# Mutations in a minibinder modelled against a Halobellus DUF7344 protein

Target, a DUF7344 domain-containing protein from Halobellus: MADDQEGQSKSGETADADETPWLADDQFYRALASTRRRRLLSFVIEHSDSTVDELATVLAGWETTETGAMATVGDHDRIALELVHSHLPLLEDLGLVEYDADTGVVRAEDVDAAVEDLITRSIEAEQPSQS

Starting design, a 69-residue minibinder: MSFPEKYYELQKAMIEGDVEKVKELLSEMSDEEAAVAALLFAEYLPPGEYPEIERVFREAFKRYLRERQ

Here is the predicted structure of the unmutated complex.
């Protein structure tokens, strides 16, 4: 087979999947396997620039509509904290958004077309008929 | 039409923990459909309780993106 090519040094070969270039596949999948993060990305892609406050408001509205409740100031504030401390750092680390903490502005990076298409299709599959 | 029948059967199989049925249903989907399912249903899995189903979903997601590279 192919393992006889360099048959000398034998130590130090640790293929670590976490170091796989450009995908970091598990983290990338995990980031997109969240209904909230998919909606967040879709909104930022469609609206050029967004702010944390605007995102929290929109997400609170969507999530309470799903439960039949009305969004509260507490819902907005909780989501805003989660955006700042969890979602946006994760998405920024993966190169999906830029987040400027000084201005609160969030914008989409150049998201791969296959990833963008998958996000769109996932959101469409979640929605009941709207017509 | 708002809830495709194949997604309903997949959701049922994963709630029952039927790994072989999950694999079978995903193999009957297009790569896109399987990747969508992997994203939609991951949140219904308690962390660490269904590692085999999580792996199957992750592979479907990766296969779709790999084919589009």
């Amino acid at each position: 087979m192919a393992d006889d090519q360099e048959g000398q040094s034998k130590s130090g070969e640790t293929a670590d999947a976490d170091e796989t270039p450009w995908l970091a596949d598990d983290q990338f999948y995990r980031a997109l396997a969240s209904t909230r993060r998919r909606r967040l990305l879709s909104f930022v892609i469609e609206h050029s620039d967004s702010t944390v406050d605007e995102l929290a408001t929109v997400l609170a509205g969507w999530e309470t509509t799903e439960t039949g409740a009305m969004a509260t100031v507490g819902d907005h504030d909780r989501i805003a904290l989660e955006l700042v401390h969890s979602h946006l750092p994760l998405l920024e680390d993966l190169g999906l958004v830029e987040y400027d903490a000084d201005t609160g502005v969030v914008r989409a990076e150049d998201v791969d077309a296959a990833v963008e298409d998958l996000i769109t299709r996932s959101i469409e599959a979640e929605q009941p008929s709207q017509s | 039409m708002s809830f495709p029948e194949k997604y309903y059967e997949l959701q049922k199989a994963m709630i029952e923990g039927d790994v072989e049925k999950v694999k079978e249903l995903l193999s009957e989907m297009s790569d896109e459909e399987a990747a969508v399912a992997a994203l939609l249903f991951a949140e219904y899995l308690p962390p660490g309780e269904y590692p085999e189903i999580e792996r199957v979903f992750r592979e479907a997601f990766k296969r779709y993106l790999r084919e589009r590279q």

The site on the target was largely helical. Leu23, Phe28, Tyr29, Leu32, Ala33 and Leu118 offered a hydrophobic surface, accompanied by charged residues such as Asp26, Arg30, Asp117 and Arg121. The binder met it mainly with its third and fourth helices.

All structures and changes in binding were computed, and none was measured. Each variant was made from, and compared with, the best design up to that point, called the working design.

## Ala42Gly

Ala42, in the binder's third helix, rested against target Ala33. Its mutation to glycine was evaluated for binding, and the prediction was favorable. Gly42 only grazed target Tyr29 and Ala33, while binder Phe57 came to pack against Tyr29. Removing the methyl group may have let the neighboring surfaces settle closer together. The variant became the working design.

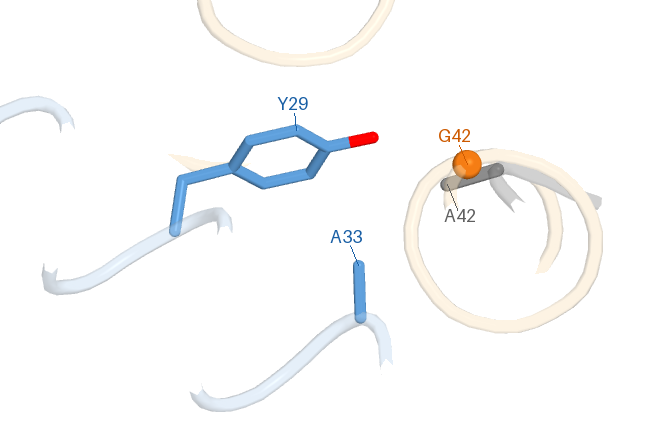
Ala42Gly beside target Tyr29 and Ala33, with the old side chain in gray, the new one in orange and target residues in blue. These views use one predicted model apiece and draw its polar contacts as dashes; a bond that most other predictions lack is treated as absent in the text.

## Ser2Asn

Ser2, in the binder's N-terminal loop, brushed target Gln127. Against the working design, Ser2Asn was predicted to leave binding essentially unchanged. Asn2 found no lasting contact, and binder Glu32 now lay near the like-charged target Asp117. Exchanging small polar residues at the periphery probably mattered little, and Ser2 was retained.

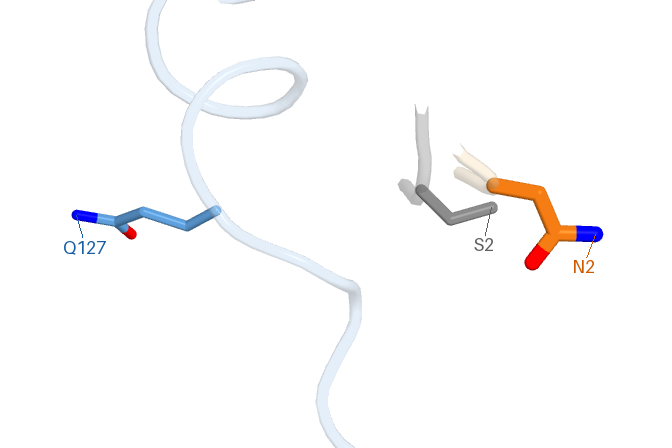
Ser2Asn with target Gln127.

## Glu59Asp and Phe61Ser

Both mutations lay in the binder's fourth helix. Glu59 had no steady contact with the target, whereas Phe61 sat against target Phe28, Tyr29, Leu32 and Leu118. The prediction placed the variant far below the working design.

Asp59 likewise stayed clear of the target, and Ser61 hardly reached Tyr29. Contacts along the third helix also rearranged, with binder Ala38 losing its backbone hydrogen bond to target Tyr29. Emptying the hydrophobic patch was the likelier cause, although the mutations were not separated. Neither was kept.

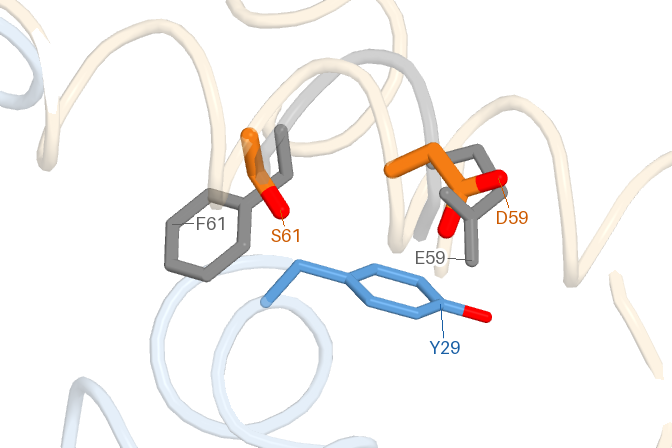
Phe61Ser and Glu59Asp with target Tyr29, the old binder laid onto the new pose.

## Ala38Ile

Ala38, in the binder's third helix, made a backbone hydrogen bond to target Tyr29. When isoleucine was introduced, predicted binding declined sharply. Ile38 packed against Tyr29, but the hydrogen bond disappeared and the binder shifted. Binder Leu39 lost target Tyr29 and Ala33, and binder Glu43 lost its bond to the backbone of target Thr35. The branched side chain apparently needed more room than this close approach allowed, and Ala38 stayed.

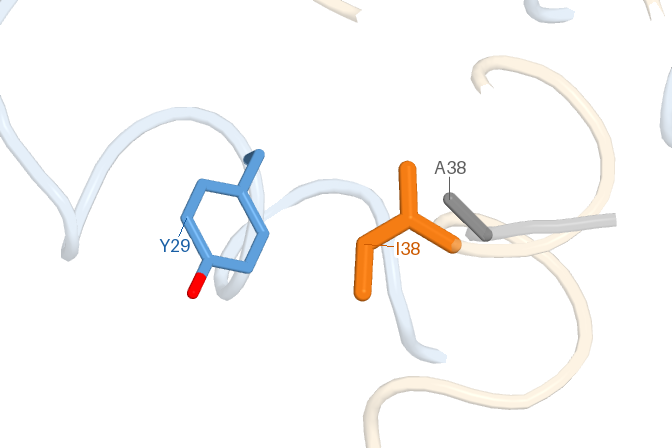
Ala38Ile next to target Tyr29.

## Glu54Arg and Phe61Ser

In the binder's fourth helix, Glu54 formed a salt bridge with target Arg30, and Phe61 covered the patch around target Phe28 and Leu32. With both mutated, the modelled interaction suffered severely. No reliable binding arrangement emerged, so new contacts could not be assigned. Placing a positive charge near Arg30 and removing the aromatic ring could each have contributed. The variant was discarded.

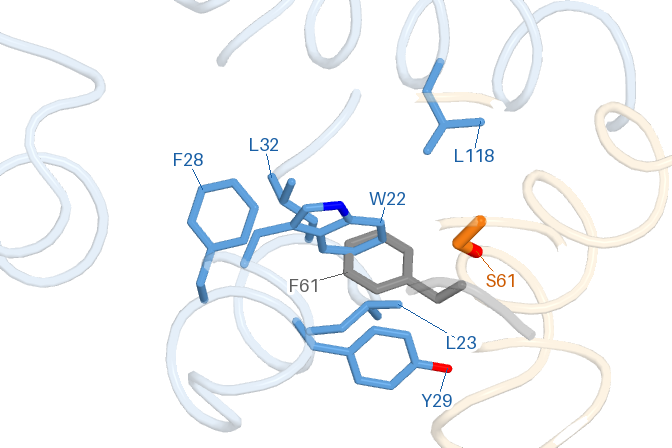
Phe61Ser with target Trp22, Leu23, Phe28, Tyr29, Leu32 and Leu118.

## Met1Pro

Met1, at the binder's N terminus, had no persistent contact with the target. With proline in its place, binding was expected to stay about level with the working design. Pro1 also remained off the interface, which probably explained the indifference. Met1 was retained.

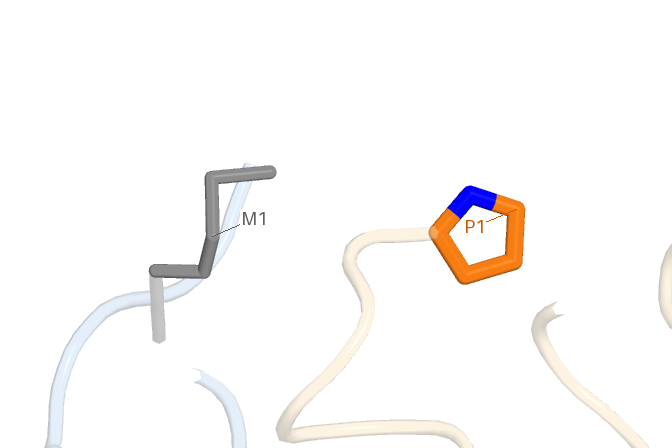
Met1Pro, with the old binder laid onto the new pose and no target residue close enough to be drawn.

## Phe57Val

Phe57, in the binder's fourth helix, lay against target Tyr29. The computed effect of Phe57Val on binding was unfavorable. Val57 made only glancing contact with the tyrosine, suggesting that hydrophobic character was insufficient without the reach and broad face of the ring. Phe57 stayed.

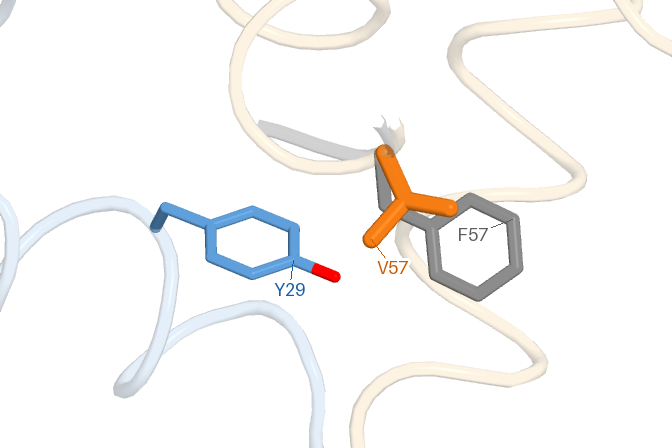
Phe57Val beside target Tyr29.

## Ala35Tyr and Val36His

In the binder's third helix, Ala35 touched target Leu118, and Val36 touched target Arg121 and Ser122. The double mutation was predicted to give a much poorer binder, and the model could not place it on the target with confidence. Rings at these adjacent positions may have crowded the opposing helix, but their individual effects were unresolved. Both mutations were dropped.

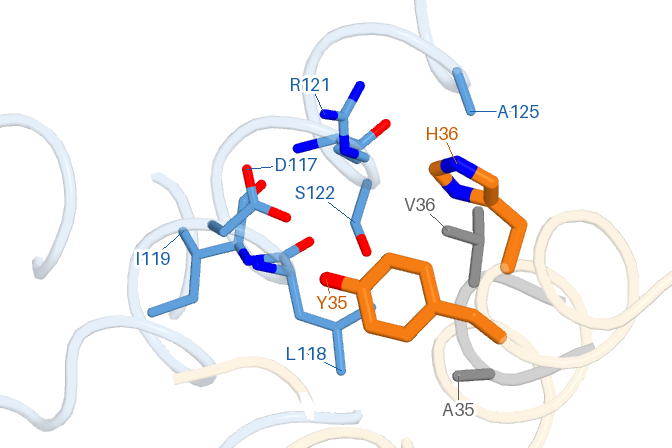
Ala35Tyr and Val36His, laid onto the earlier design's pose, with target residues including Leu118, Arg121 and Ser122.

## Phe61Arg

Here binder Phe61, which contacted target Phe28, Tyr29, Leu32 and Leu118, was mutated alone. Modelling put Phe61Arg far below the working design. Of those partners, Arg61 kept only Tyr29. The binder moved, and the salt bridge from its Glu54 to target Arg30 broke. A long, charged side chain seemed a poor substitute for a ring in this nonpolar setting, and Phe61 was retained.

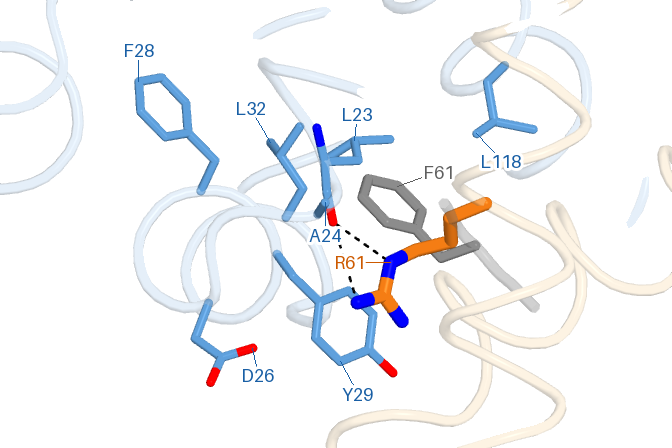
Phe61Arg with target residues including Phe28, Tyr29, Leu32 and Leu118.

## Phe3Leu and Arg58Met

Phe3, in the binder's first helix, packed against target Ala125. Arg58, in the fourth, lay on target Asp26 and Tyr29 and formed a salt bridge with Asp26, but was also close to target Arg30. When both mutations were introduced, predicted binding improved.

Leu3 had no steady contact, while Met58 packed against target Asp26, Tyr29 and Arg30. Methionine may have preserved the packing while relieving repulsion from Arg30, enough to offset the lost salt bridge. Neither mutation was tested alone, so the gain belonged to the pair, and both entered the working design.

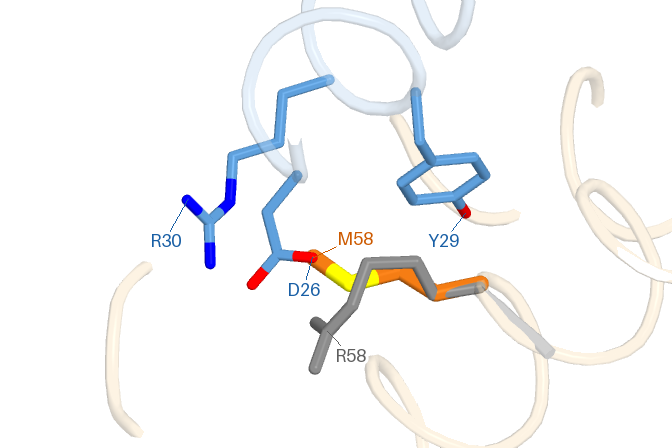
Arg58Met with target Asp26, Tyr29 and Arg30.

## Lys62Phe

Lys62, in the binder's fourth helix, touched target Leu23 and formed a salt bridge with target Asp26. The modelled interaction benefited from Lys62Phe. Phe62 packed against both Leu23 and Tyr29. Binder Gln69 gained contacts with target Trp22 and Leu23 and a hydrogen bond to target Asp112, although binder Leu65 lost touch with Leu23. Covering more nonpolar surface was plausibly worth more than an exposed ion pair. The mutation was carried forward.

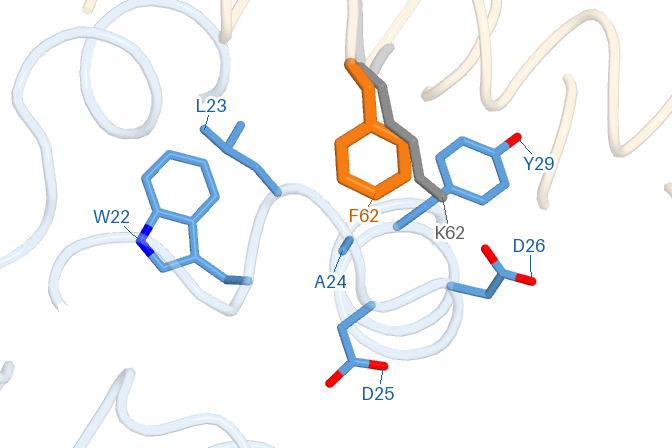
Lys62Phe with target residues including Leu23, Asp26 and Tyr29.

## Ala38Gly

Binder Ala38 engaged target Tyr29 through its backbone. With Ala38Gly, binding was expected to remain roughly level with the working design. Gly38 preserved the hydrogen bond. Together with the isoleucine variant, this suggested that the position needed to be small and that the methyl group added little. Ala38 was retained.

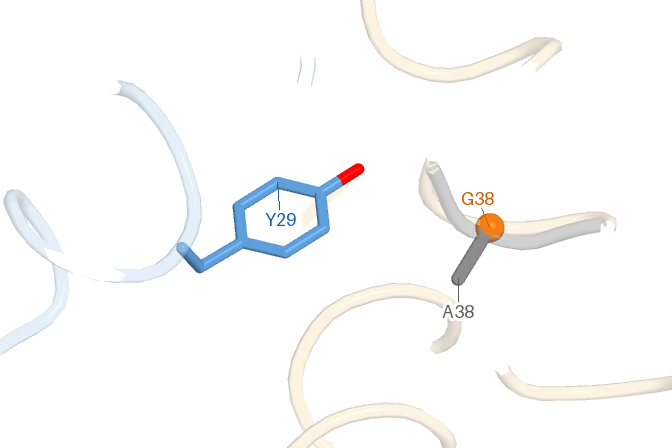
Ala38Gly next to target Tyr29.

## Val36Phe

Binder Val36 packed against target Arg121 and Ser122. The prediction for Val36Phe was unfavorable. Phe36 kept Arg121 and reached target Leu118, but gave up Ser122, and binder Leu39 lost target Ala33. The ring may have disturbed the seating of the third helix, consistent with the earlier variant that included histidine here. Val36 stayed.

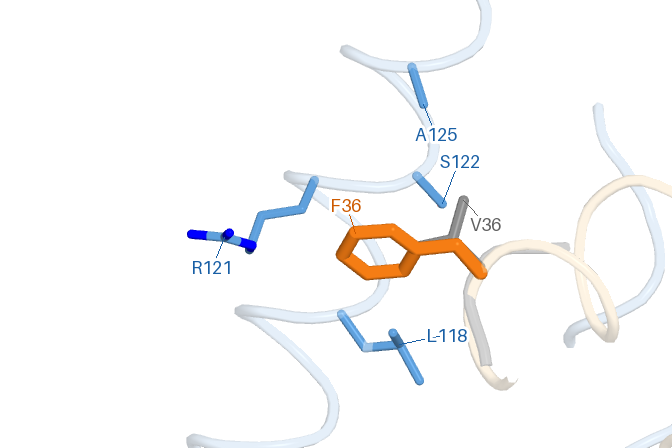
Val36Phe with target Leu118, Arg121, Ser122 and Ala125.

## Phe61Tyr

Binder Phe61 still occupied the patch formed by target Phe28, Tyr29, Leu32 and Leu118. Phe61Tyr was predicted to bind about as well as the working design. Tyr61 lost Phe28, kept the other partners and formed a hydrogen bond to the backbone of target Trp22. Nearby, binder Arg55 gained a salt bridge with target Asp26, while binder Phe62 left Tyr29. The ring appeared to preserve the essential packing, with gains and losses roughly cancelling. Phe61 was retained.

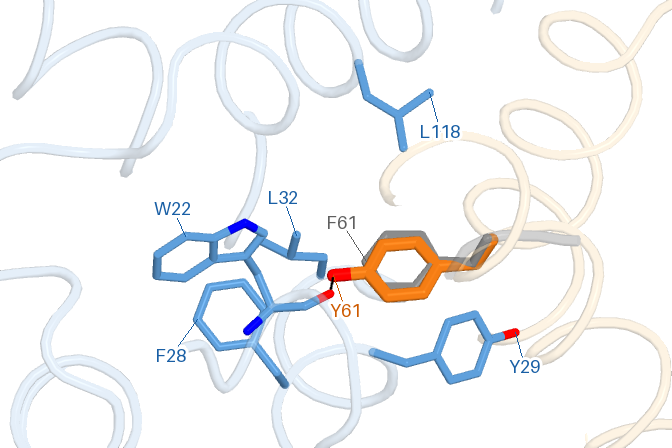
Phe61Tyr with target Trp22, Phe28, Tyr29, Leu32 and Leu118.

## Phe62Tyr

Binder Phe62 lay against target Leu23 and Tyr29. The calculation placed Phe62Tyr below the working design. Tyr62 kept both contacts and added hydrogen bonding to the target backbone at Asp25 and Tyr29, so the contacts did not explain the decline. One possibility was that stripping water from the hydroxyl cost more than these bonds returned. The mutation was not kept.

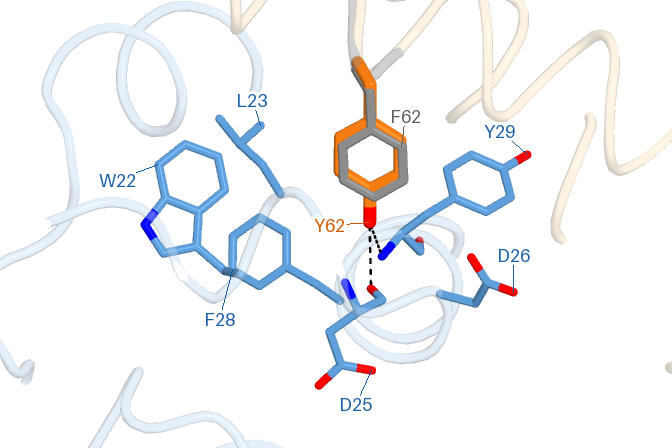
Phe62Tyr with target residues including Leu23, Asp25 and Tyr29.

## Phe62Lys and Arg68Ser

In the binder's fourth helix, Phe62 contacted target Leu23 and Tyr29, and Arg68 contacted target Ala114. When both were mutated, predicted binding declined. Lys62 restored the salt bridge with target Asp26, and it packed on Leu23 and bonded to its backbone, but did not contact Tyr29. Ser68 scarcely reached Ala114, and binder Gln69 lost its packing on target Trp22 and Leu23. The result agreed with the earlier preference for Phe62, although shortening Arg68 may also have contributed. Neither mutation was kept.

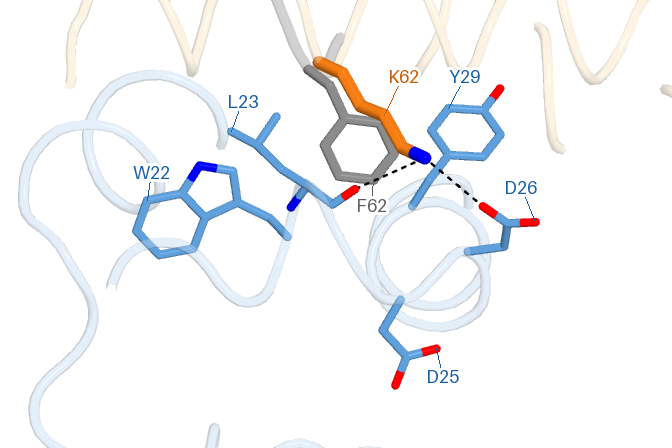
Phe62Lys with target residues including Leu23, Asp26 and Tyr29.

## Glu32Ala and Gln69Tyr

Glu32, in the binder's third helix, packed against target Arg121 near the like-charged target Asp117. The binder's C-terminal Gln69 touched target Trp22 and Leu23 and formed a hydrogen bond with target Asp112. The modelled interaction suffered greatly from the double mutation.

Ala32 still touched Arg121, and Tyr69 kept the glutamine's interactions while also packing on Asp112. These contacts did not account for the loss, which could not be assigned to either mutation. The variant was discarded.

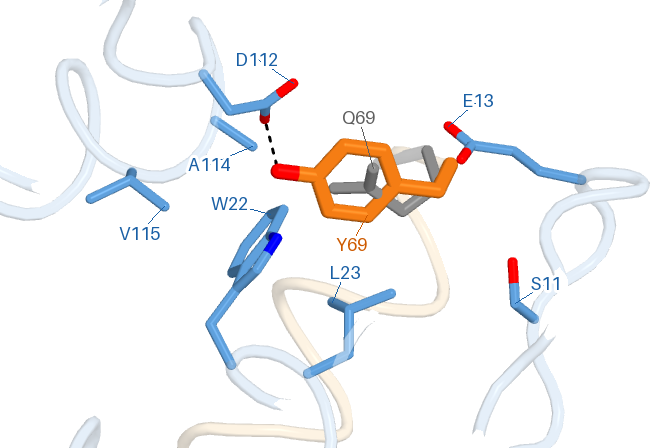
Gln69Tyr with target residues including Trp22, Leu23 and Asp112.

## The final design

The best design overall carried Phe3Leu, Ala42Gly, Arg58Met and Lys62Phe. It was predicted to bind far better than the starting design, and its interface was modelled with confidence.

Final sequence: MSLPEKYYELQKAMIEGDVEKVKELLSEMSDEEAAVAALLFGEYLPPGEYPEIERVFMEAFFRYLRERQ

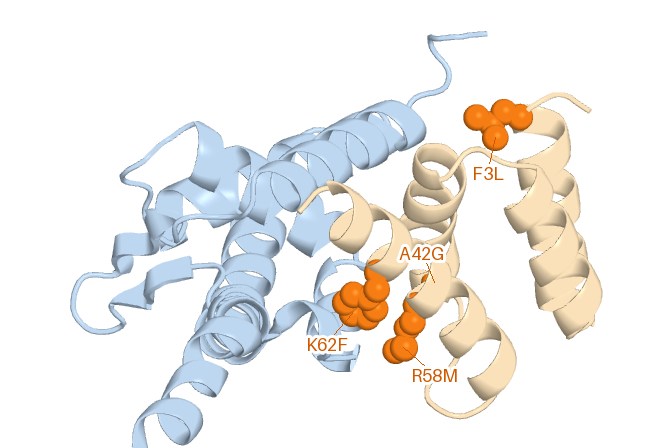
The final complex, with the target in pale blue, the binder in pale orange and side chains that differ from the start as orange spheres.

## What the predictions favored

The predictions favored nonpolar packing around target Tyr29, supplied by the binder's fourth helix. Binder position 61 needed an aromatic ring, phenylalanine or tyrosine, against target Tyr29, Leu32 and Leu118. Phenylalanine was preferred to valine at position 57, and to lysine or tyrosine at position 62. Uncharged Met58 fitted among target Asp26, Tyr29 and Arg30, though its support came only from a double mutation.

On the binder's third helix, the predictions favored compact residues: glycine at 42, alanine or glycine at 38, and valine over phenylalanine at 36. Binder Leu39 packed broadly across the site, Glu43 bonded to target Thr35, and Glu54 paired with target Arg30, but none was mutated alone.

The changes to avoid were added bulk at binder positions 36 and 38, and loss of the rings at 57, 61 and 62. An extra hydrogen bond or salt bridge did not reliably raise predicted binding, and the substitutions at the binder's first two residues made little difference.